Substitutions in an antibody Fv designed against a Curtobacterium metalloprotease

Target, a metalloprotease from Curtobacterium: MHIVVRRSGGLAGTSRGWRVDTESRDDPDAWYDLVGALPREEPVRRRRVVPDDFTWTVTVARTTVTIPGSQLDGPWAALVRRVRDEGDPD

Starting Fv, with heavy (H:) and light (L:) chains each numbered sequentially: VH: EVQLVQSGAEVKKPGESLKISCKGSGYTVTNNSIGWVRQMPGKGLEWMGLINIDNSHTEYSPSFQGQVTISADKSITTAYLQWSSLKASDTAMYYCARDPDIRDEYNISWGQGTLVTVSS VL: DIVMTQTPLSSPVTLGQPASISCRSSQSLVNELGDNFLSWLQQRPGQPPRLLIYEASNRASGVPDRFSGSGAGTDFTLKISRVEAEDVGVYYCMQELSNPVTFGGGTKVEIK

The predicted pose of the binder on its target:
Amino acid sequence: MHIVVRRSGGLAGTSRGWRVDTESRDDPDAWYDLVGALPREEPVRRRRVVPDDFTWTVTVARTTVTIPGSQLDGPWAALVRRVRDEGDPD
Amino acid sequence: EVQLVQSGAEVKKPGESLKISCKGSGYTVTNNSIGWVRQMPGKGLEWMGLINIDNSHTEYSPSFQGQVTISADKSITTAYLQWSSLKASDTAMYYCARDPDIRDEYNISWGQGTLVTVSS
Amino acid sequence: DIVMTQTPLSSPVTLGQPASISCRSSQSLVNELGDNFLSWLQQRPGQPPRLLIYEASNRASGVPDRFSGSGAGTDFTLKISRVEAEDVGVYYCMQELSNPVTFGGGTKVEIK
């Protein structure tokens, strides 16, 4: 299973991403546990009239979710942190 | 290395229009966004907004929303900052900035600046 | 908007002596991942800004190790261990946690 996380924002619109192929890792069951802990509903996004927080996009297999930085928490934050820390630059 | 070259200094009168440019060159694999920063004479820095050159996605600081137009021409890797009607308070140095997208590093490459002077 | 407050406004320093610049934000700059989205910029006279420090403590490429950043949350410090003549200029803190990006008012470092 492929997982890609990407953060976009800042002064110069920086876009940096990381990726993991869970089948190429020594601990694939731990990755499936992280994915299994994700909420079944996508994170609720607060609508704003003006441009908002810098954002994360998280792709798990073929599903992509966009999460404002201020709303990145819980199981989503746990997954993003691990992909960033242990994944390859994308 | 990524280089940003801005258009030359401008001397204008209130009410005139102006479009200044920031042309990128060098390596740009994953990050084709340009940010704009204003510095009024003797003052600090103010973020104005940014544009992704590839898809024209723009973000504005609330203080500049509706005051300027940020645009791009992908075919020449150029971002623009545009006023329809200049005010004396638009007198400032304008910088563009980009992340050079060097692997495992964060940095910012800056244009040389464009001085805009608006006076009667 | 996140308000960034810098002190001092001016820091005259004898060559070879340390300098310390403080930055305080109106809100925590820490995200859920523990990152501090605070950067320090240097602007030498007549030049564009230059990134010195990102994420509170990481030196950008090409920045001498006499520059160091510290702090977390709402309180941050830039230190120059031994000021050199080339360090004259204005230093800004900058937050990149949320839109709009905001800056401190600047600290002028000069040789006395």

Nothing here was measured; all structures and binding effects were computational predictions.

The first mutant was L:L33F + L:V101P. In the starting sequence, L:Leu33 of CDR-L1 lay against target Trp56, Arg81 and Arg84, and L:Val101 of CDR-L3 against target Gly10, Leu11 and Phe54. The pair gave a loss in predicted affinity and was dropped. The complex could not be modelled reliably, so no contacts explained the loss.

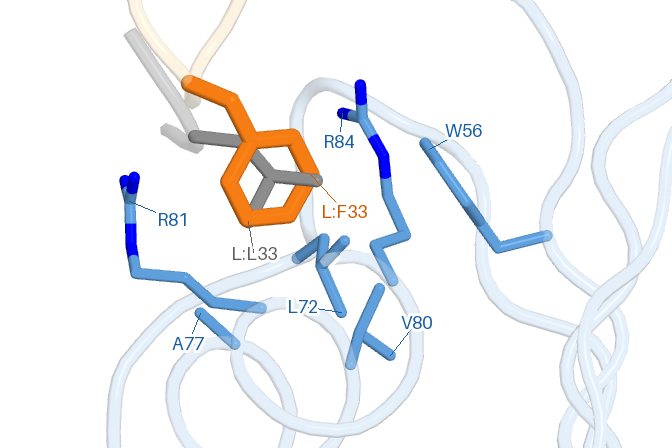
L:L33F near target Trp56, Arg81 and Arg84, with the old side chain gray, the new one orange and target residues blue. The close-ups each come from a single predicted structure, whose polar contacts are dashed; the description keeps to bonds found in a majority of the models.

H:Y106R replaced a CDR-H3 tyrosine that rested on target Thr14. On this prediction, it would make binding about the same, and the parent sequence stayed. The arginine hydrogen-bonded to the same threonine, so a polar contact may have made up for the lost ring packing.

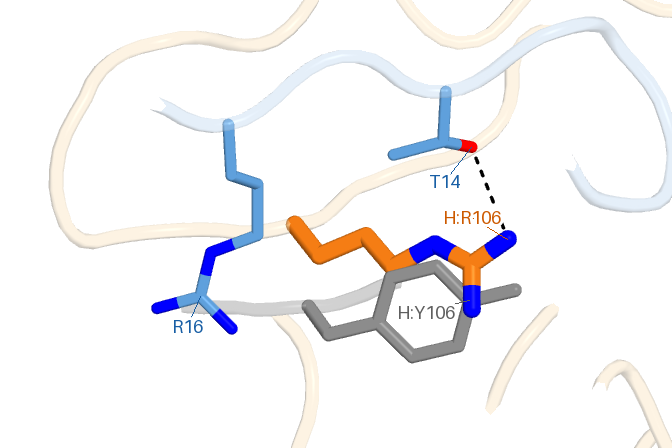
H:Y106R with target Thr14 and Arg16.

H:A97G + L:L33I changed an alanine at the base of CDR-H3, which grazed target Leu11 and Ala12, and the leucine beside target Trp56. The combination was predicted to destabilize the complex greatly and was discarded. No dependable binding geometry emerged. Glycine could have loosened the loop, or the beta-branched isoleucine could have fitted poorly, but the effects were not separated.

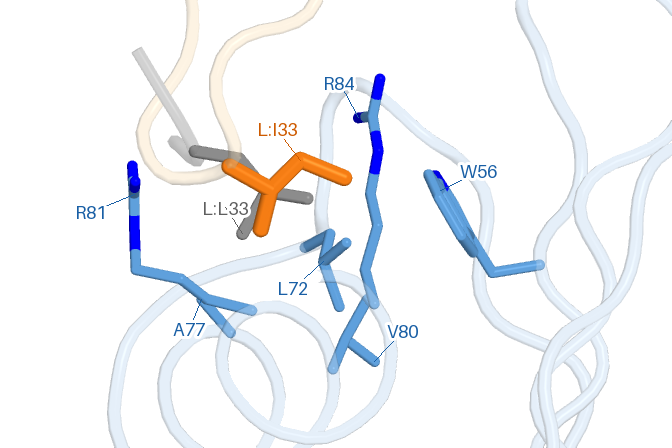
L:L33I with target Trp56, Leu72, Arg81 and Arg84.

L:E32K reversed the charge of a CDR-L1 glutamate that sat against target Leu72, Asp73 and Ala77, its backbone hydrogen-bonded to target Arg81. The result was a gain in predicted affinity, and this mutant became the parent sequence. The lysine kept the backbone bond, lay along target Ser70 and Leu72, and formed a salt bridge with Asp73. Elsewhere, L:Glu55 gained a salt bridge to target Arg7. Replacing two neighbouring acids with a complementary charge pair was the likely benefit.

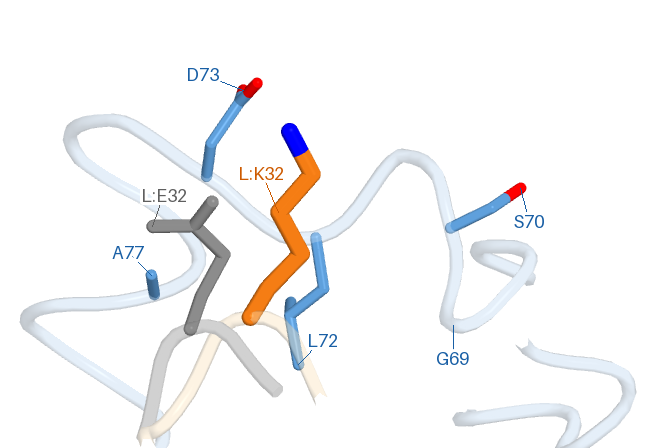
L:E32K with target Ser70, Leu72 and Asp73.

L:Q27F + L:L33D altered two CDR-L1 residues. L:Gln27 had only brushed target Pro51, whereas L:Leu33 sat among target Trp56, Leu72, Ala77 and Arg81. By prediction, the pair would make binding much weaker, and it was not kept. The mutant's placement on the target was uncertain. Putting a carboxylate into a largely nonpolar pocket was a plausible cost, though the phenylalanine may have contributed.

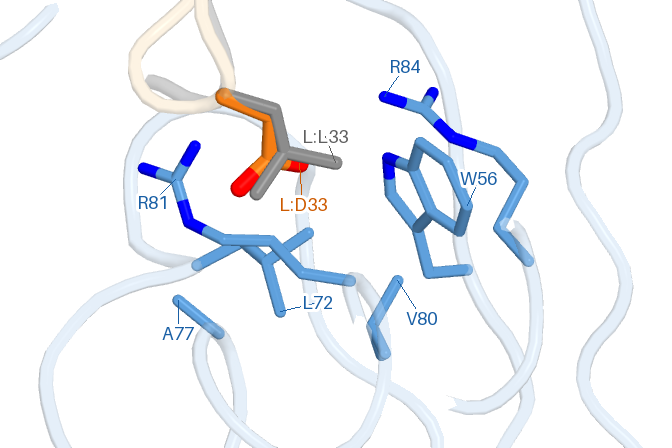
L:L33D, overlaid on the parent's pose, with target Trp56, Leu72, Ala77 and Arg81.

In H:D104G + L:E96I, the CDR-H3 aspartate had touched target Pro89, while the CDR-L3 glutamate had touched target Gly10 and hydrogen-bonded to the backbone of Leu11. The computed outcome was a more stable complex, and both substitutions entered the parent sequence. The isoleucine gave up the hydrogen bond and packed against target Gly10 and Phe54, while the glycine only skimmed target Arg16 and Pro89. H:Ser33 and H:Leu50 also reached target Ala12. Either the new nonpolar packing or a freer, less acidic CDR-H3 could have been responsible.

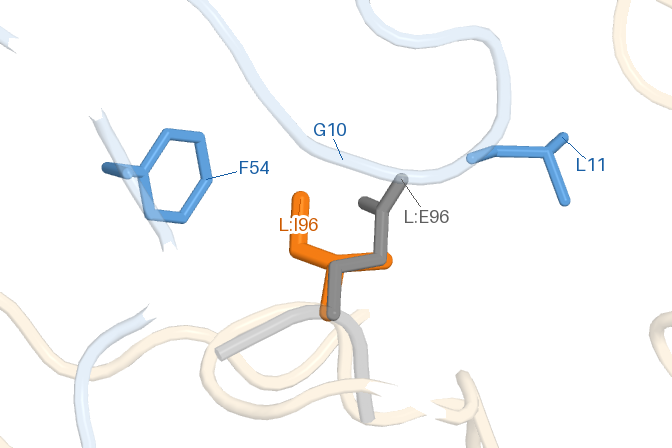
L:E96I with target Gly10, Leu11 and Phe54.

H:D99I + L:N99S replaced a CDR-H3 aspartate hydrogen-bonded to target Thr14 and a CDR-L3 asparagine that met target Asp53 through packing and a backbone hydrogen bond. Predicted affinity fell sharply, so the parent sequence stood. There was no trustworthy model of the new contacts. An isoleucine side chain cannot hydrogen-bond to the threonine, which may have been part of the cost.

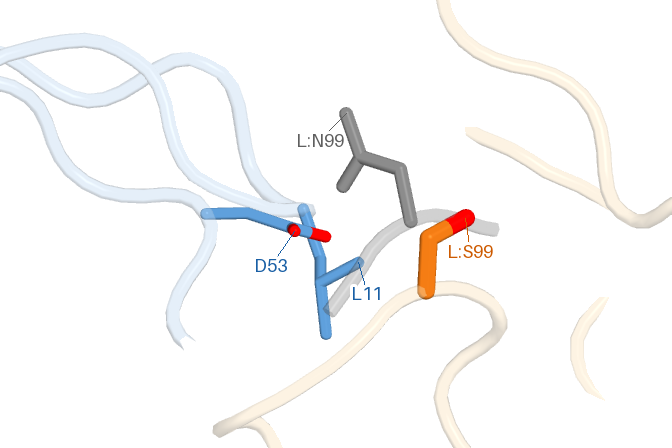
L:N99S with target Leu11 and Asp53.

H:N31Q lengthened a CDR-H1 asparagine that contacted target Thr14 and Ser15 and hydrogen-bonded to the latter's backbone. On this prediction, binding would be essentially no different, and the asparagine was retained. The glutamine made only glancing contact with target Gly13, Thr14 and Ser15, which suggested that the original hydrogen bond contributed little overall.

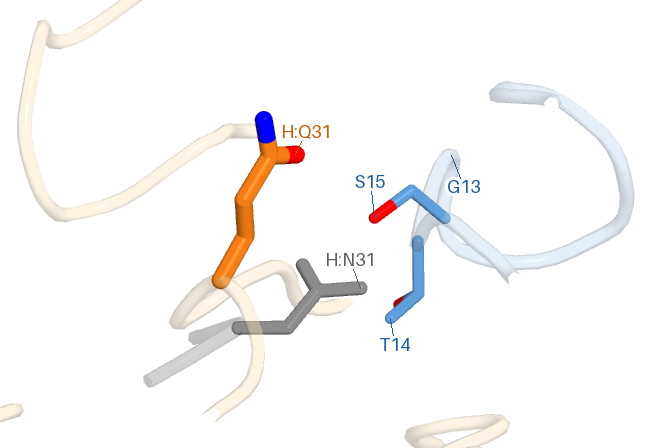
H:N31Q with target Gly13, Thr14 and Ser15.

L:K32E + L:N99K changed the lysine that lay on target Val50 and Leu72 and paired with Asp73, along with the asparagine beside target Asp53. The modelled complex was strongly destabilized, and neither substitution was kept. L:Lys99 preserved the backbone hydrogen bond but not the packing. L:Glu32 still touched target Leu72 but put its negative charge close to Asp73, a repulsion that probably contributed, given the earlier single substitution at this position.

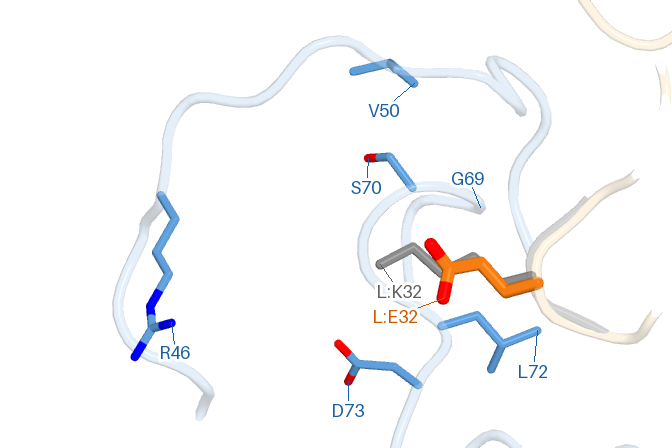
L:K32E with target Val50, Leu72 and Asp73.

L:K32E + L:F37M replaced the same salt-bridging lysine and a CDR-L1 phenylalanine that rested against target Arg7 and Phe54. This mutant showed a large loss of predicted affinity and was set aside. Here the glutamate paired with target Arg7 and touched Gly69, while the methionine found no lasting contact. H:Asp101 also lost its salt bridge to target Arg16. The new charge pair apparently could not repay the lost bridges and aromatic packing.

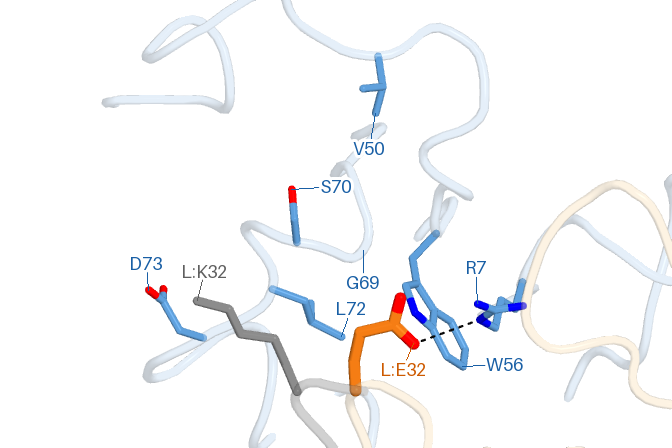
L:K32E with target Arg7, Gly69 and Asp73.

L:L33S changed only the CDR-L1 leucine, which in this parent sequence contacted target Trp56, Leu72, Ala77 and Arg84. Binding was predicted to be far weaker, and the leucine stayed. Although the mutant could not be positioned with confidence, the loss belonged to this one site. A small polar serine would presumably leave the nonpolar pocket unfilled.

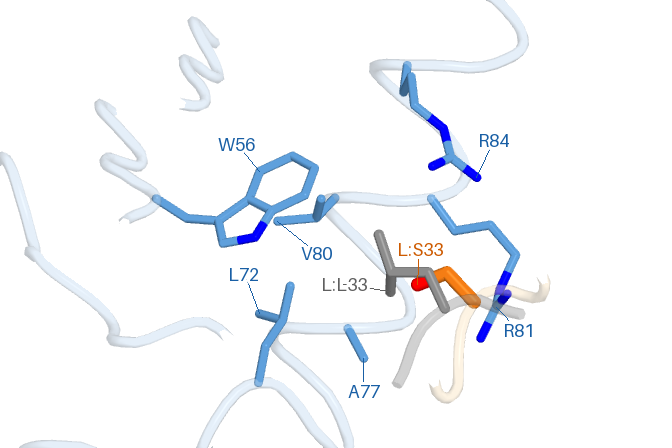
L:L33S, overlaid on the parent's pose, with target Trp56, Leu72, Ala77 and Arg84.

H:Y106P + L:G34R replaced the CDR-H3 tyrosine, then lying on target Arg16, and a CDR-L1 glycine with no persistent target contact. The predicted outcome was a much less stable complex, and the mutant was rejected. The proline still touched target Arg16 and the new arginine found no steady partner, while H:Asp99 lost its hydrogen bond to target Thr14. Adding proline and removing glycine both restrict the backbone, so either loop may have been distorted.

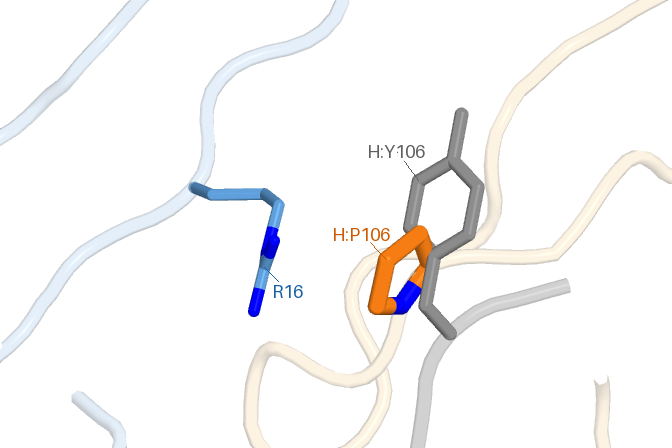
H:Y106P with target Arg16.

L:L33H put an imidazole in place of the leucine side chain lodged among target Trp56, Leu72, Ala77 and Arg84. Predicted affinity dropped steeply, leaving the parent sequence as it was. Of those partners, the histidine kept only Leu72. New polar contacts elsewhere, including one from L:Asn31 to target Asp52, evidently did not compensate. The flat, polar ring seemed a poor match for the pocket.

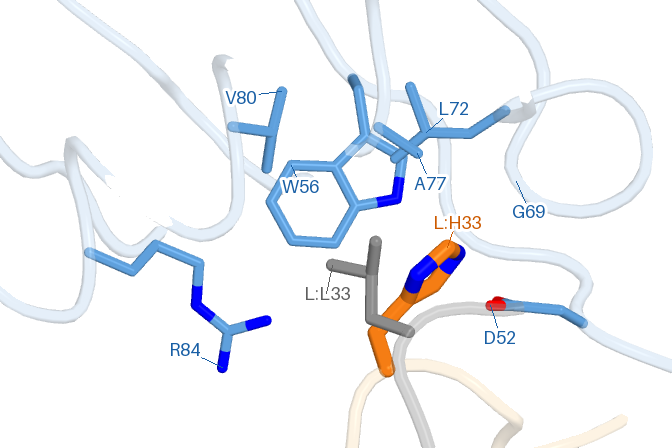
L:L33H with target Trp56, Leu72, Ala77 and Arg84.

H:D99S + L:I96E shortened the aspartate bonded to target Thr14 and returned the isoleucine on target Gly10 and Phe54 to glutamate. On this prediction, the pair would make binding stronger, and it became the parent sequence. The serine both hydrogen-bonded to and packed against target Thr14, and the glutamate regained its bond to the backbone of target Leu11. Framework residues H:Val37 and H:Trp47 also packed against that leucine. A small neutral hydroxyl may have kept the threonine bond without the cost of burying a charge, but neither substitution was tested alone.

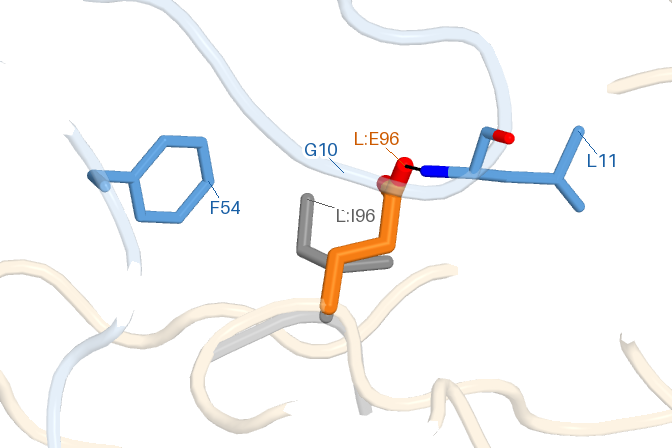
L:I96E with target Gly10, Leu11 and Phe54.

In L:L33H + L:N36E, the leucine had been touching target Trp56, Leu72, Ala77 and Arg81, while the nearby CDR-L1 asparagine had no regular target partner. The pair greatly destabilized the computed complex and was not carried forward. Histidine again reached only target Leu72, the glutamate made no stable contact, and H:Ser99 lost its bond to target Thr14. The histidine may have sufficed to cause the loss, as it had on its own.

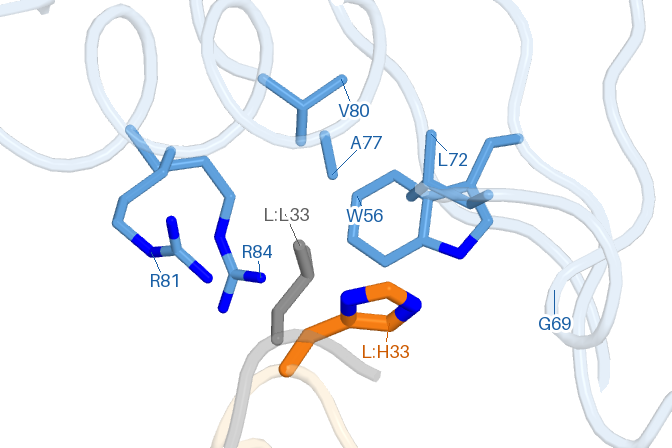
L:L33H with target Trp56, Leu72, Ala77 and Arg81.

L:L33F + L:F37L exchanged the residue types of that same pocket leucine and the phenylalanine on target Arg7 and Phe54. The exchange gave a loss in predicted affinity, and the parent sequence was kept. L:Phe33 contacted target Trp56, Leu72, Val80, Arg81 and Arg84, whereas L:Leu37 held target Phe54 but not Arg7. The pocket thus appeared able to admit a larger nonpolar group, and the cost could have come from a strained fit there or from the missing arginine contact.

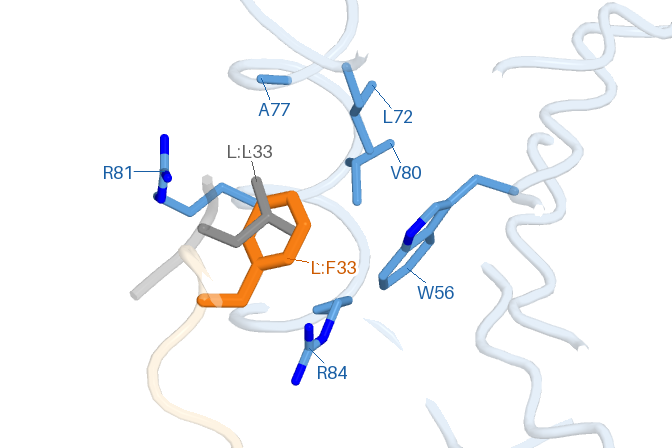
L:L33F with target Trp56, Leu72, Val80, Arg81 and Arg84.

H:S33V + L:L97N changed a CDR-H1 serine on target Gly13 and a CDR-L3 leucine that lay against target Asp52 and Phe54 and shared a main-chain hydrogen bond with Asp53. As modelled, binding would be much weaker, so both were dropped. The valine touched target Ala12 as well as Gly13, but the asparagine scarcely reached target Asp53 and Phe54. Losing the leucine's contacts was a likely cause, although crowding by the valine could not be excluded.

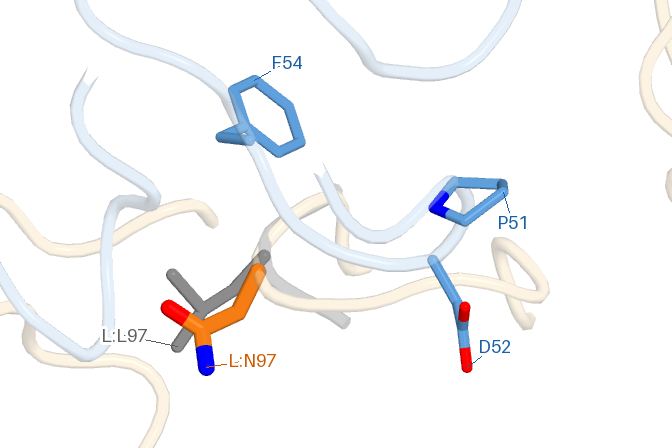
L:L97N with target Pro51, Asp52 and Phe54.

L:D35T replaced a CDR-L1 aspartate that formed a salt bridge with target Arg84. It was predicted to destabilize the complex severely and was not adopted. The threonine still hydrogen-bonded to the arginine, which suggested that a neutral partner was not enough and that the negative charge mattered.

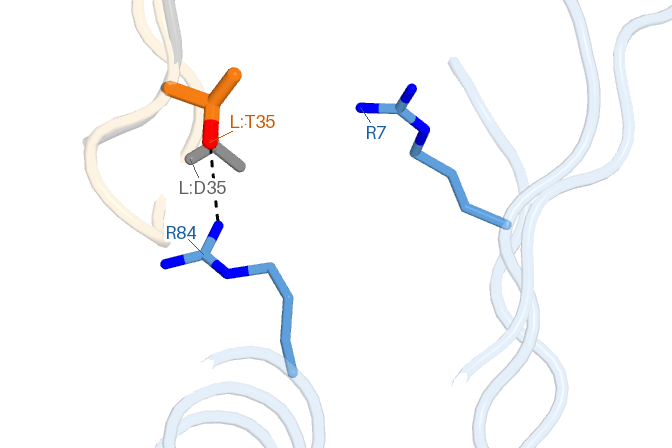
L:D35T with target Arg7 and Arg84.

The best design overall was the parent sequence reached with H:D99S + L:I96E. It differed from the start by H:D99S + H:D104G + L:E32K, since L:Glu96 had been restored. Its predicted binding was far better than that of the start, and its interface was modelled with confidence.

Final sequence: VH: EVQLVQSGAEVKKPGESLKISCKGSGYTVTNNSIGWVRQMPGKGLEWMGLINIDNSHTEYSPSFQGQVTISADKSITTAYLQWSSLKASDTAMYYCARSPDIRGEYNISWGQGTLVTVSS VL: DIVMTQTPLSSPVTLGQPASISCRSSQSLVNKLGDNFLSWLQQRPGQPPRLLIYEASNRASGVPDRFSGSGAGTDFTLKISRVEAEDVGVYYCMQELSNPVTFGGGTKVEIK

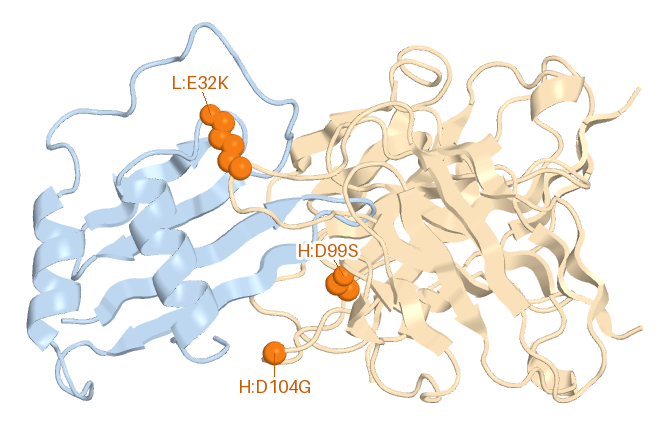
The final complex, with the target pale blue, the binder pale orange and the residues changed by H:D99S + H:D104G + L:E32K as orange spheres.

Against this target, the predictions most clearly favored a CDR-L1 with a nonpolar side chain between two matched charges: L:Lys32 facing target Asp73, L:Leu33 in the pocket of target Trp56, Leu72, Ala77 and Arg81, and L:Asp35 facing target Arg84. Single substitutions supported each of these. Paired substitutions gave less direct support to an aromatic L:Phe37 on target Arg7 and Phe54, a nonpolar L:Leu97 on target Asp52 and Phe54, a small hydrogen-bonding H:Ser99 at target Thr14, and H:Gly104. In the final model, target Leu11 was surrounded by H:Val37, H:Trp47, H:Trp110, L:Met94, L:Val101 and L:Phe103, with L:Glu96 bonding to its backbone, though most of that hydrophobic lining was never varied.

The predictions tolerated H:N31Q and H:Y106R without rewarding them. They disfavored an acid beside target Asp73, a polar residue in place of L:Leu33, and removal of the charge facing target Arg84. Even phenylalanine and isoleucine in place of L:Leu33, tried only alongside other substitutions, appeared solely in mutants with weaker predicted binding.